Researcher: The target is the sulfur carrier subunit of molybdopterin synthase from Agaricomycetes, and the binder is an antibody Fv.

Target sequence: MSMSQIEVTVLYFAAASTAVGLTEERVALQPSFHLNALGDHLISLHPNCGLDKVLQSSQWSVDAEMVEDVDQVVLKGGEEIAIICPVSGG

Starting design: VH: QVQLVQSGAEVKKPGASVKVSCKASGYTIDTSIMHWVRQAPGQGLEWMGYIWTEIGHTKYAQNFQDRVTMTRDTSISTAYMELSRLRSDDTAVYYCARQVAVFMAPAVMSYWGQGTTVTVSS VL: DIVMSQSPSSLSASVGDRVTITCKSSQSVYDDIDNKNRLAWYQQKPGKSPKLLIYWASTRVSGVPDRFSGSGSGTDFTLTISSLQPEDFATYYCQQSYSGITFGQGTKLEIK

Backbone model:
């Protein structure tokens, strides 16, 4: 029996964009998907590109709000998730 | 300091389009969001949408979804807002406003352009 | 859309007065994600661009005088100016960022 899926938009910045070769991607997820699992899911979609290292130092935004604790976030579908790399001095 | 400098005033007829520019200076490239907000004479602030300036991703307010296009040219640090099918109630001051997407950055507009007056008269 | 309603629409006050401006949202702007109220306050003087004063309901922007304070949670918020100065006569807007972005209609603060 097929399950309903939710969809989010993932935005890739700086090193994340370089690693996956995309700036934007629509990602299908199971319902009530926890944000703390999204990193591993994206790594599985984009293997062997170095995303695993990039995500270790990246910050996350949900609908343009910076997230302090990814463990508390459950995705409902339709969210815009940004993967923002720390800015080293210019 | 960060400065946002907008293009000059525009006078348009109903049915035309207007494109307002917003040039950022005083900072290097950061992850940021440029918002567009308008204010009709004697009225309050109305949010129109935003663009993530590094990658060009946009989100528009529902009331503007079918008439507004936000773009940018990163090589000259400039964002654009284009509003089509103008009508007289689009007469307003149009502001660009920057949100910085860094650690502990709330979804607020920290830096504002000087505003661009657009007058739509028949 | 979340509707933001401010009251009063205008008020007159004297230098040194304590004033309170209220902002009510049509639905809660409290975000369980990080336990923050997605509510900000802006000041706008005639002919000038808005200036951010307060975010997350009660956090002052660096450089904003501590006579400005914000409070409230969920749907009911207040901006308080504890002792008005001549430079505080302006229009004040609340803004939510919980679901899209919407502003209150503004509260004009005039000198008596």
């Amino acid at each position: 029996m097929s399950m309903s899926q939710i969809e989010v938009t993932v935005l890739y910045f700086a090193a994340a964009s370089t690693a996956v070769g995309l700036t934007e991607e629509r990602v299908a997820l199971q319902p009530s998907f926890h944000l703390n699992a999204l990193g591993d899911h994206l790594i599985s979609l984009h293997p062997n590109c170095g995303l695993d290292k990039v995500l270790q130092s990246s910050q996350w935004s949900v609908d343009a709000e910076m997230v302090e604790d990814v463990d508390q976030v459950v995705l409902k579908g339709g969210e815009e998730i940004a993967i923002i790399c720390p800015v080293s001095g210019g | 300091q960060v400065q946002l400098v907008q293009s000059g005033a525009e006078v348009k007829k109903p049915g035309a389009s207007v494109k307002v520019s917003c040039k950022a200076s005083g900072y290097t490239i950061d992850t940021s969001i440029m918002h567009w907000v308008r204010q009709a004479p004697g009225q309050g602030l109305e949010w129109m949408g935003y663009i993530w300036t590094e990658i060009g991703h946009t989100k528009y307010a529902q009331n503007f979804q079918d008439r507004v296009t936000m773009t940018r040219d990163t090589s000259i640090s400039t964002a654009y807002m284009e509003l089509s099918r103008l009508r007289s109630d689009d007469t307003a001051v149009y502001y660009c406003a920057r949100q910085v997407a860094v650690f502990m950055a709330p979804a607020v507009m920290s830096y504002w352009g000087q505003g661009t007056t657009v007058t739509v008269s028949s | 859309d979340i509707v933001m309603s401010q009251s009063p629409s205008s008020l007159s006050a004297s230098v040194g007065d304590r004033v309170t401006i209220t902002c009510k949202s049509s639905q809660s702007v409290y975000d369980d994600i990080d336990n923050k109220n997605r509510l900000a306050w802006y000041q706008q003087k005639p002919g000038k661009s808005p200036k951010l004063l307060i975010y997350w309901a009660s956090t002052r922007v660096s450089g904003v005088p501590d006579r400005f304070s914000g409070s409230g949670s969920g749907t009911d918020f207040t901006l308080t100016i504890s002792s008005l100065q001549p430079e505080d006569f302006a229009t004040y807007y609340c803004q939510q960022s919980y679901s899209g972005i919407t502003f209150g209609q503004g509260t004009k603060l005039e000198i008596k």

Where does the binder sit?

Modeller: On strands bearing the target's L11, F13, E80 and I84, and on the neighbouring stretch from V62 to E68, mostly loop. The structures and every change in binding are computed, with no measurement to confirm them. Binder residues carry HC or LC for heavy or light chain, unprefixed residues are the target's, and numbering is sequential along each chain.

Researcher: The first round swaps Y to H at HC position 50 in CDR-H2, where tyrosine rests against A64 and hydrogen-bonds to E80. What does that do to affinity?

Modeller: It lowers predicted affinity sharply, so the starting design remains the current lead. No reliable pose emerges, but the shorter histidine may be unable to reach E80.

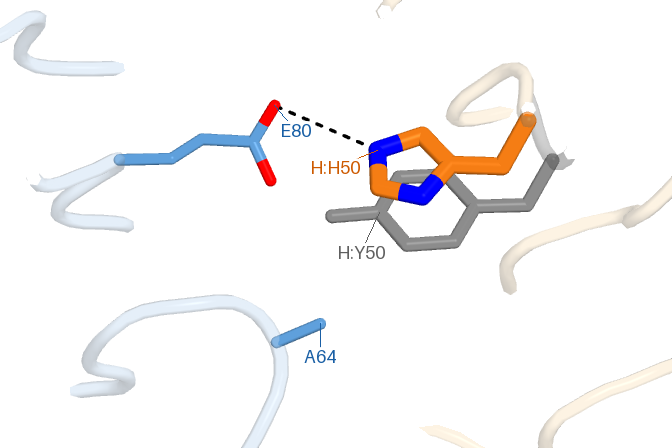
Y to H at HC position 50 beside A64 and E80, with the old side chain gray, the new one orange and target residues blue. In every panel, a dashed line is a polar contact in that particular model; the text goes by what most predictions agree on, which may be fewer bonds.

Researcher: Next come H to Y at HC position 57 and A to S at HC position 105. The histidine touches L11 and hydrogen-bonds to E24 and E80; the alanine grazes M66. Does the pair sacrifice binding strength?

Modeller: No, predicted strength is preserved, and the lead stands. Tyrosine lies against T9, L11, E24 and E80, while serine brushes E65 and M66. Broader packing may offset the lost hydrogen bonds.

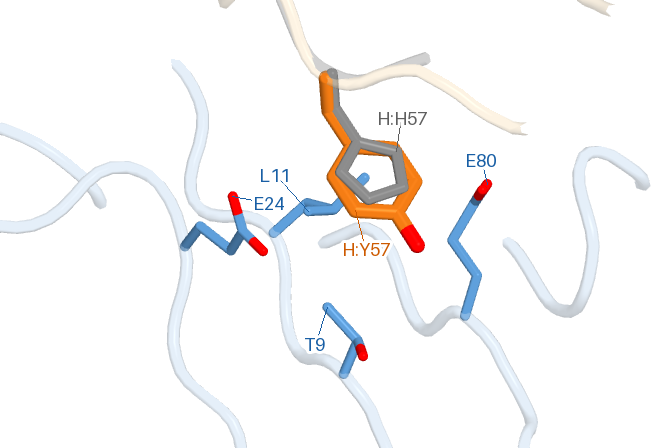
H to Y at HC position 57, with T9, L11, E24 and E80.

Researcher: In CDR-L1, LC D34 only skims M66. Is D to H at that position likely to strengthen binding?

Modeller: Yes, that is the prediction, and this becomes the current lead. Histidine meets V62, E65 and V67 and hydrogen-bonds to the E65 backbone, while LC R38 gains a bond to the D63 backbone. Removing a negative charge beside this acidic loop probably helps too.

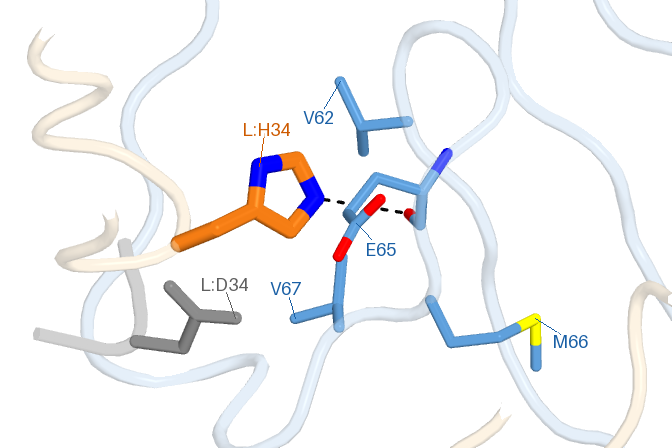
D to H at LC position 34, with V62, E65, M66 and V67.

Researcher: HC F103, in CDR-H3, leans on Q59 and P86. With F to E there, is binding tighter, looser or the same?

Modeller: The same, as modelled, so the swap is not kept. Glutamate only grazes M66, suggesting that the ring's contacts contribute little.

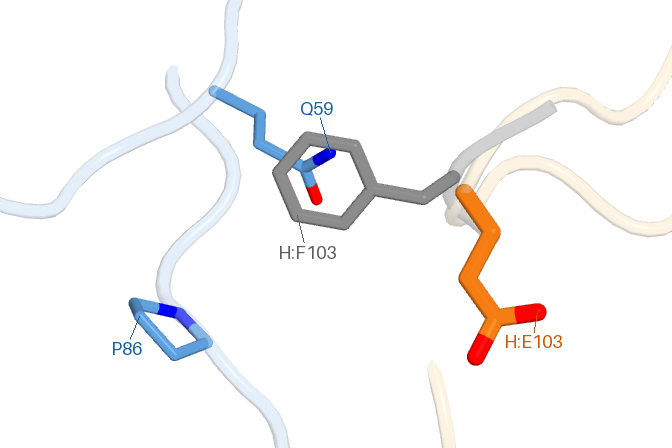
F to E at HC position 103, with Q59 and P86.

Researcher: LC I33 sits against V62 and V73. Is the effect of I to Y there positive, negative or null?

Modeller: Strongly negative for predicted affinity, so isoleucine stays. Tyrosine keeps V73 but loses V62. LC H34 also loses its packing with V62 and V67, and its backbone bond shifts from E65 to M66. The bulky ring seems to dislodge its neighbour.

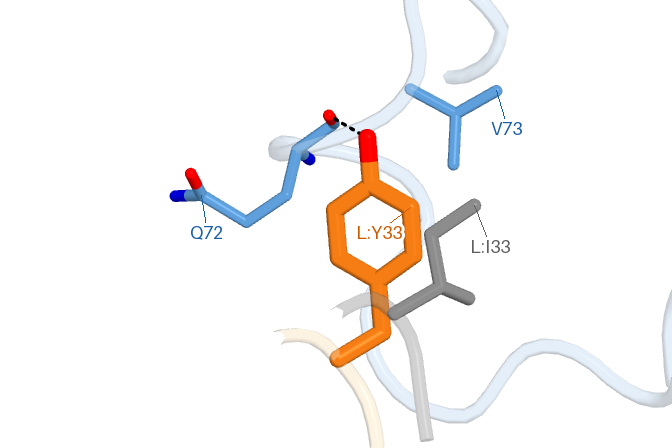
I to Y at LC position 33, with Q72 and V73 and the old binder overlaid on the new pose.

Researcher: HC A101 scarcely reaches M66 and I84. Does the Fv bind better with A to V there?

Modeller: Yes, it is predicted to, and valine joins the lead. It settles against M66, although HC I33 loses A64 and HC W52 loses I84. The larger hydrophobic side chain plausibly fills space beside the methionine.

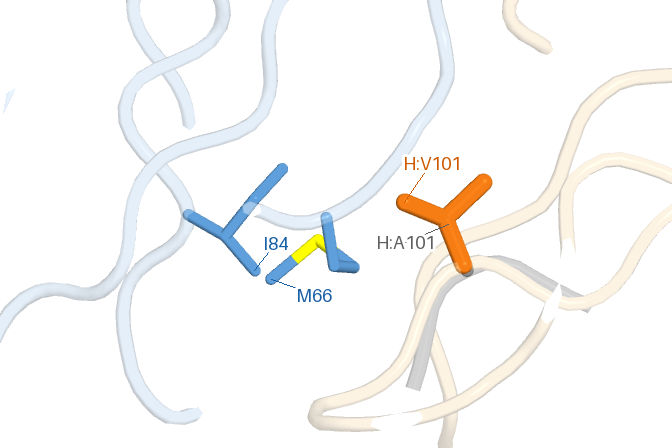
A to V at HC position 101, with M66 and I84.

Researcher: Now take F to R at HC position 103 with H to F at LC position 34. HC F103 touches Q59; LC H34 touches V67 and bonds to the V62 and E65 backbones. What happens to affinity?

Modeller: Nothing meaningful in the prediction, so neither is kept. Arginine meets M66 and bonds to the V67 backbone. Phenylalanine covers V62, E65, M66 and V67, and LC R38 gains a bond to the V62 backbone. These may compensate for the histidine's bonds.

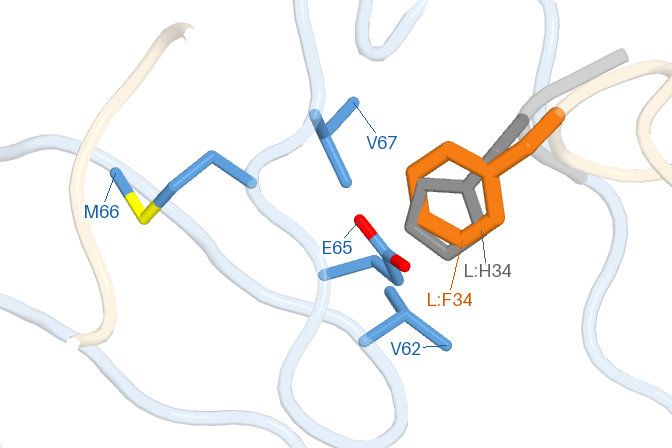
H to F at LC position 34, with V62, E65, M66 and V67.

Researcher: HC T31, in CDR-H1, contacts F13 and I84. Does T to V there cost binding strength?

Modeller: No, computed strength holds, and the lead is unchanged. Similarly sized valine touches the same pair, so the hydroxyl appears dispensable.

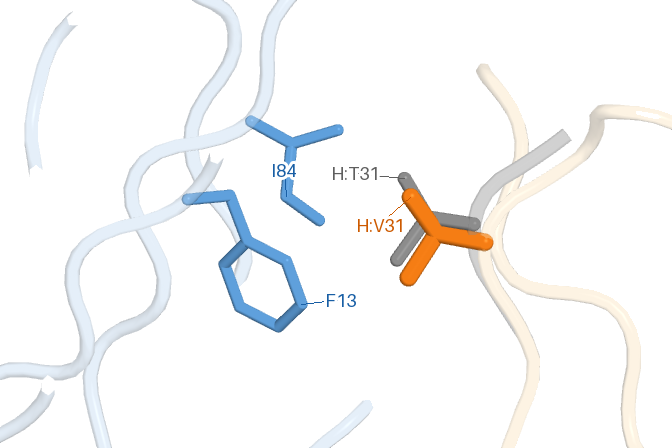
T to V at HC position 31, with F13 and I84.

Researcher: Is I to T at LC position 33, where isoleucine contacts V62 and V73, likely to strengthen binding?

Modeller: No, it is predicted to be neutral and is not adopted. Threonine keeps both contacts, while HC W52 regains I84 and HC E54 bonds to the A14 backbone. Given the tyrosine result, compact shape probably matters more here than hydrophobicity.

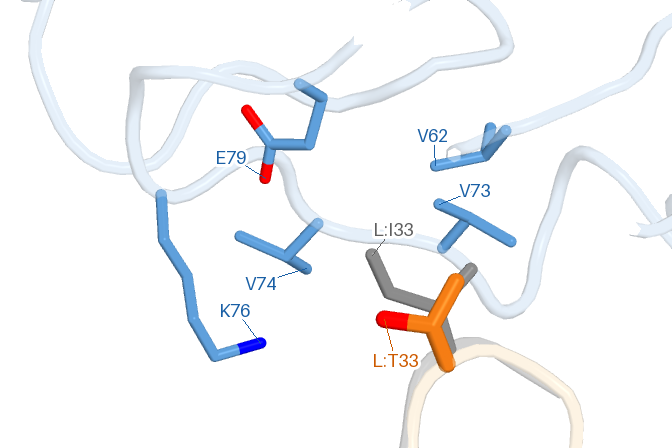
I to T at LC position 33, with V62, V73 and nearby residues.

Researcher: LC Y98, in CDR-L3, just brushes K76. What is the verdict on Y to D there?

Modeller: The same predicted binding, and the same lead. Aspartate makes no lasting contact despite the nearby lysine, so this position looks peripheral.

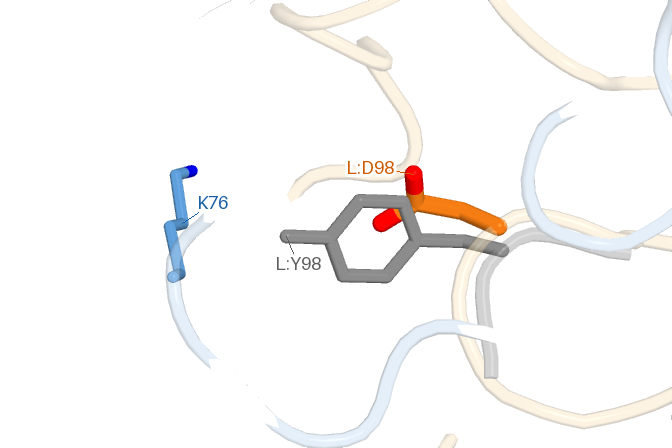
Y to D at LC position 98, with K76.

Researcher: HC W52 touches L11, F13, A64, E80 and A82, and hydrogen-bonds to E80. Is W to I there positive, negative or null?

Modeller: Heavily negative in the prediction, so tryptophan stays. There is no trustworthy pose to inspect, but isoleucine cannot supply that hydrogen bond and presumably covers much less of the strand surface.

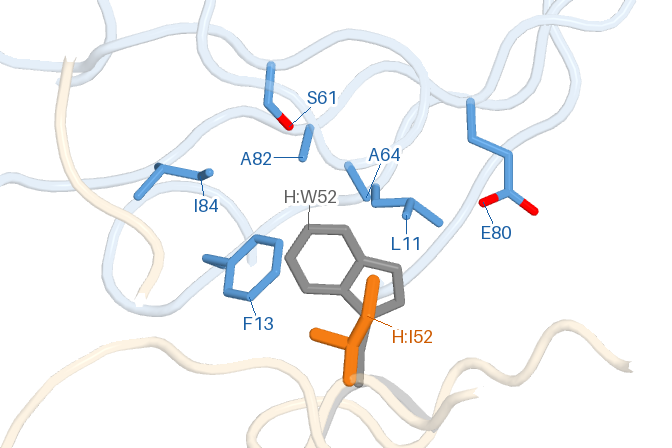
W to I at HC position 52, with L11, F13, A64, E80 and A82.

Researcher: HC H57 touches L11 and bonds to E24 and E80; LC W56, in CDR-L2, lies against E65 and bonds to it. Is binding better with H to N at HC position 57 and W to R at LC position 56?

Modeller: No, about the same as computed, so both are dropped. Asparagine keeps L11 and the E24 bond, and arginine forms a salt bridge with E65. That gain may be cancelled as HC A107 loses E65, HC I55 loses T23, and negatively charged LC D31 comes close to E65.

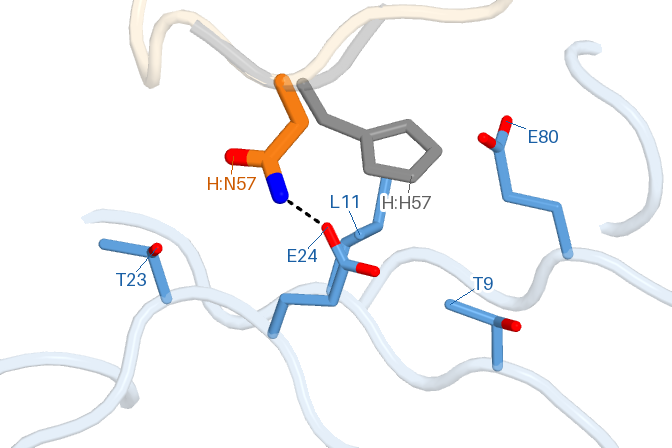
H to N at HC position 57, with L11, T23, E24 and E80.

Researcher: LC R38 bonds to the D63 backbone and rests on E65. What does R to F there do to affinity?

Modeller: It lowers predicted affinity, and the lead stands. Phenylalanine keeps E65 but cannot make the bond, and LC I33 and LC H34 both lose V62. Arginine may hold CDR-L1 against the target.

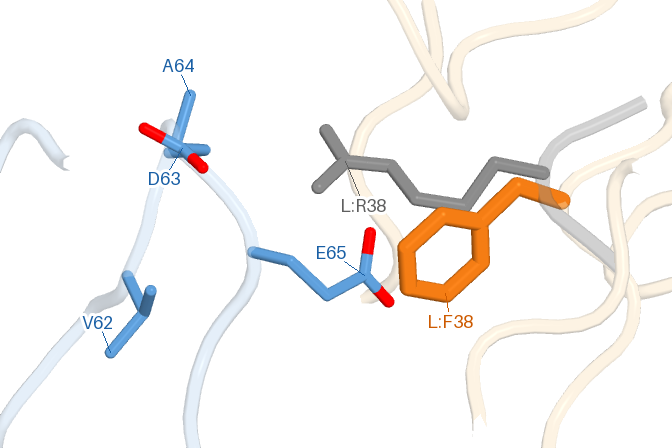
R to F at LC position 38, with V62, D63, A64 and E65.

Researcher: Does R to Y at LC position 38, replacing that same arginine beside D63 and E65, sacrifice strength?

Modeller: Yes, modelled strength falls, so arginine stays. Tyrosine touches E65, but its hydroxyl does not restore the D63 bond, and the neighbours again lose contacts with V62. This acidic loop seems to prefer a flexible, positive hydrogen-bond donor to either ring.

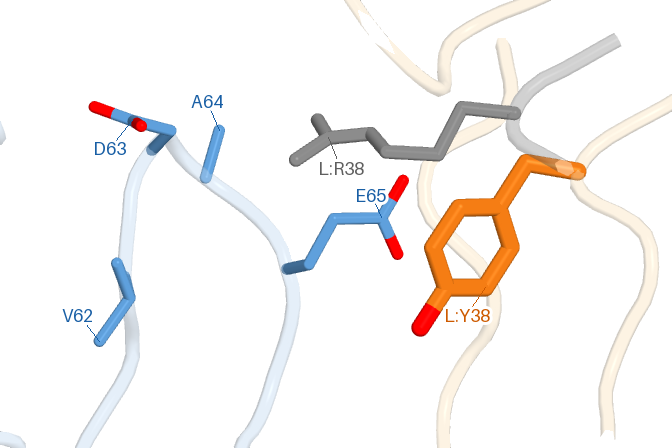
R to Y at LC position 38, with V62, D63, A64 and E65.

Researcher: HC V102 has only a glancing contact with M66. Is V to L there likely to strengthen binding?

Modeller: No, the prediction is neutral, and the lead stays. Leucine also just skims M66, so the extra bulk apparently finds nothing to fill.

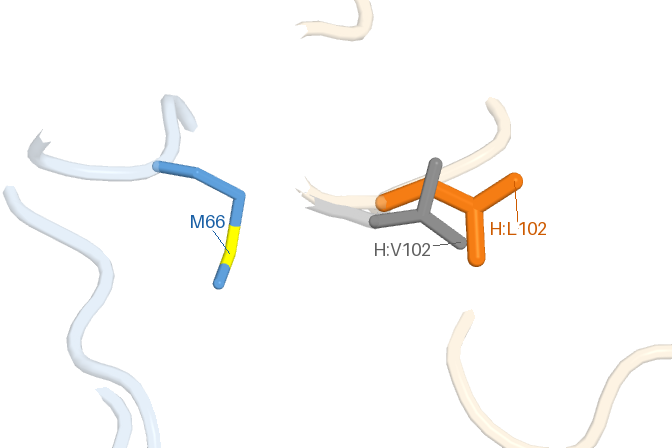
V to L at HC position 102, with M66.

Researcher: And F to D at HC position 103, where the ring touches Q59: tighter, looser or the same?

Modeller: The same expected binding, so phenylalanine remains. Aspartate grazes M66, and HC A107 stops packing against E65. As with glutamate and arginine, this position seems to tolerate charge.

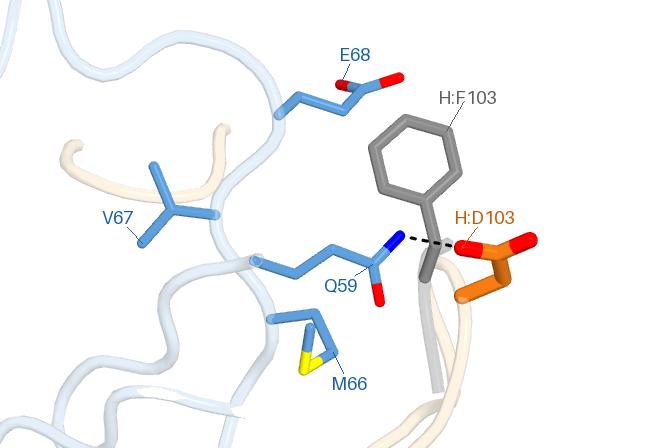
F to D at HC position 103, with Q59, M66, V67 and E68.

Researcher: This round pairs T to V at HC position 31, against F13 and I84, with V to S at HC position 102, which grazes M66. Positive, negative or null?

Modeller: Positive for predicted affinity, and both enter the lead. Their own contacts are unchanged, but HC F103 gains M66 and V67, and LC D32 forms a salt bridge with K76, while HC A107 loses its backbone bond to E65. Since the HC position 31 swap is neutral alone, serine or the combination probably helps, perhaps by letting CDR-H3 resettle.

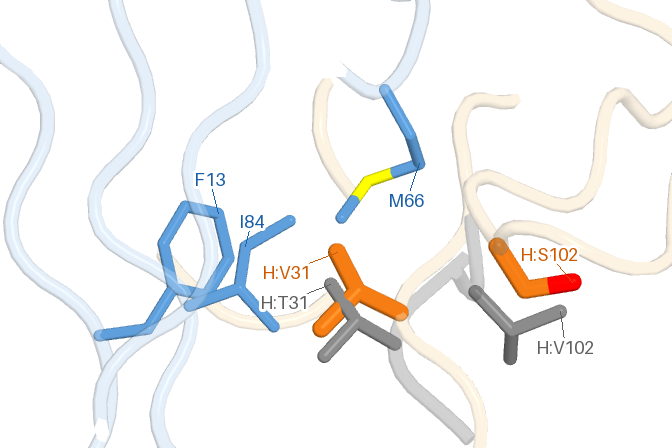
T to V at HC position 31 and V to S at HC position 102, with F13, M66 and I84.

Researcher: Does the Fv bind better with M to T at HC position 104 and V to G at HC position 108? Neither of these CDR-H3 residues has a stable target contact.

Modeller: Yes, better as modelled, and both are kept. The new residues make no stable contact either. HC Q99 trades its A64 backbone bond for one to E65 and LC R38 adds one to the V62 backbone, while HC A107 loses E65 and LC H34 loses V67. The contacts do not clearly explain the gain, and neither swap can be credited alone.

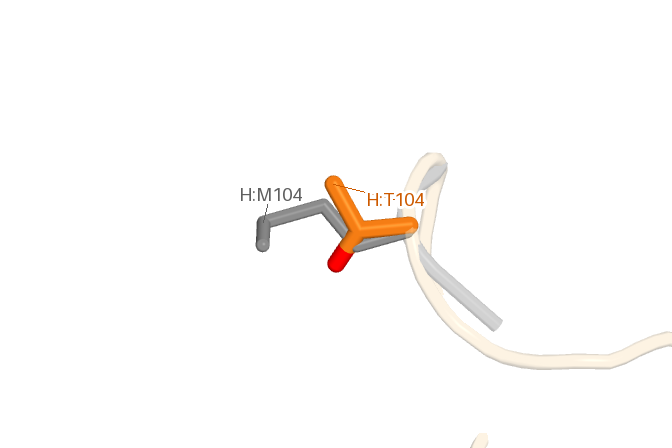
M to T at HC position 104, with no target residue near enough to draw.

Researcher: Which design ranks best overall?

Modeller: That one, with far better predicted binding than the start. It carries LC H34 together with HC V31, HC V101, HC S102, HC T104 and HC G108.

Final design: VH: QVQLVQSGAEVKKPGASVKVSCKASGYTIDVSIMHWVRQAPGQGLEWMGYIWTEIGHTKYAQNFQDRVTMTRDTSISTAYMELSRLRSDDTAVYYCARQVVSFTAPAGMSYWGQGTTVTVSS VL: DIVMSQSPSSLSASVGDRVTITCKSSQSVYDDIHNKNRLAWYQQKPGKSPKLLIYWASTRVSGVPDRFSGSGSGTDFTLTISSLQPEDFATYYCQQSYSGITFGQGTKLEIK

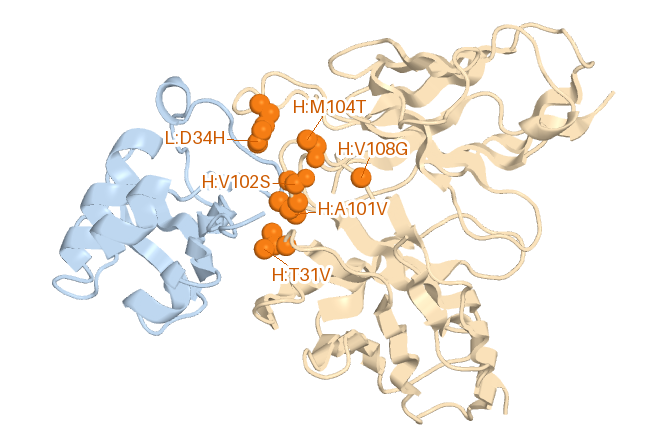
The whole final complex, with the target pale blue, the binder pale orange and side chains that differ from the start as orange spheres.

Researcher: So what does this target want from a binder?

Modeller: On the strands, the predictions favor large aromatics that can hydrogen-bond to E80: HC Y50, and HC W52, which also covers L11 and F13. Along the acidic loop, they favor LC R38 bonding to the backbone, a ring such as histidine over aspartate at LC position 34, and hydrophobic HC V101 against M66. LC position 33 suits a compact, branched side chain. Smaller residues at HC positions 102, 104 and 108 are favored too, though that evidence comes only from paired swaps, while HC position 103 and LC position 98 look permissive.

The changes to avoid, on these predictions, are shrinking HC Y50 or HC W52, putting a bulky ring at LC position 33, and replacing LC R38 with an aromatic.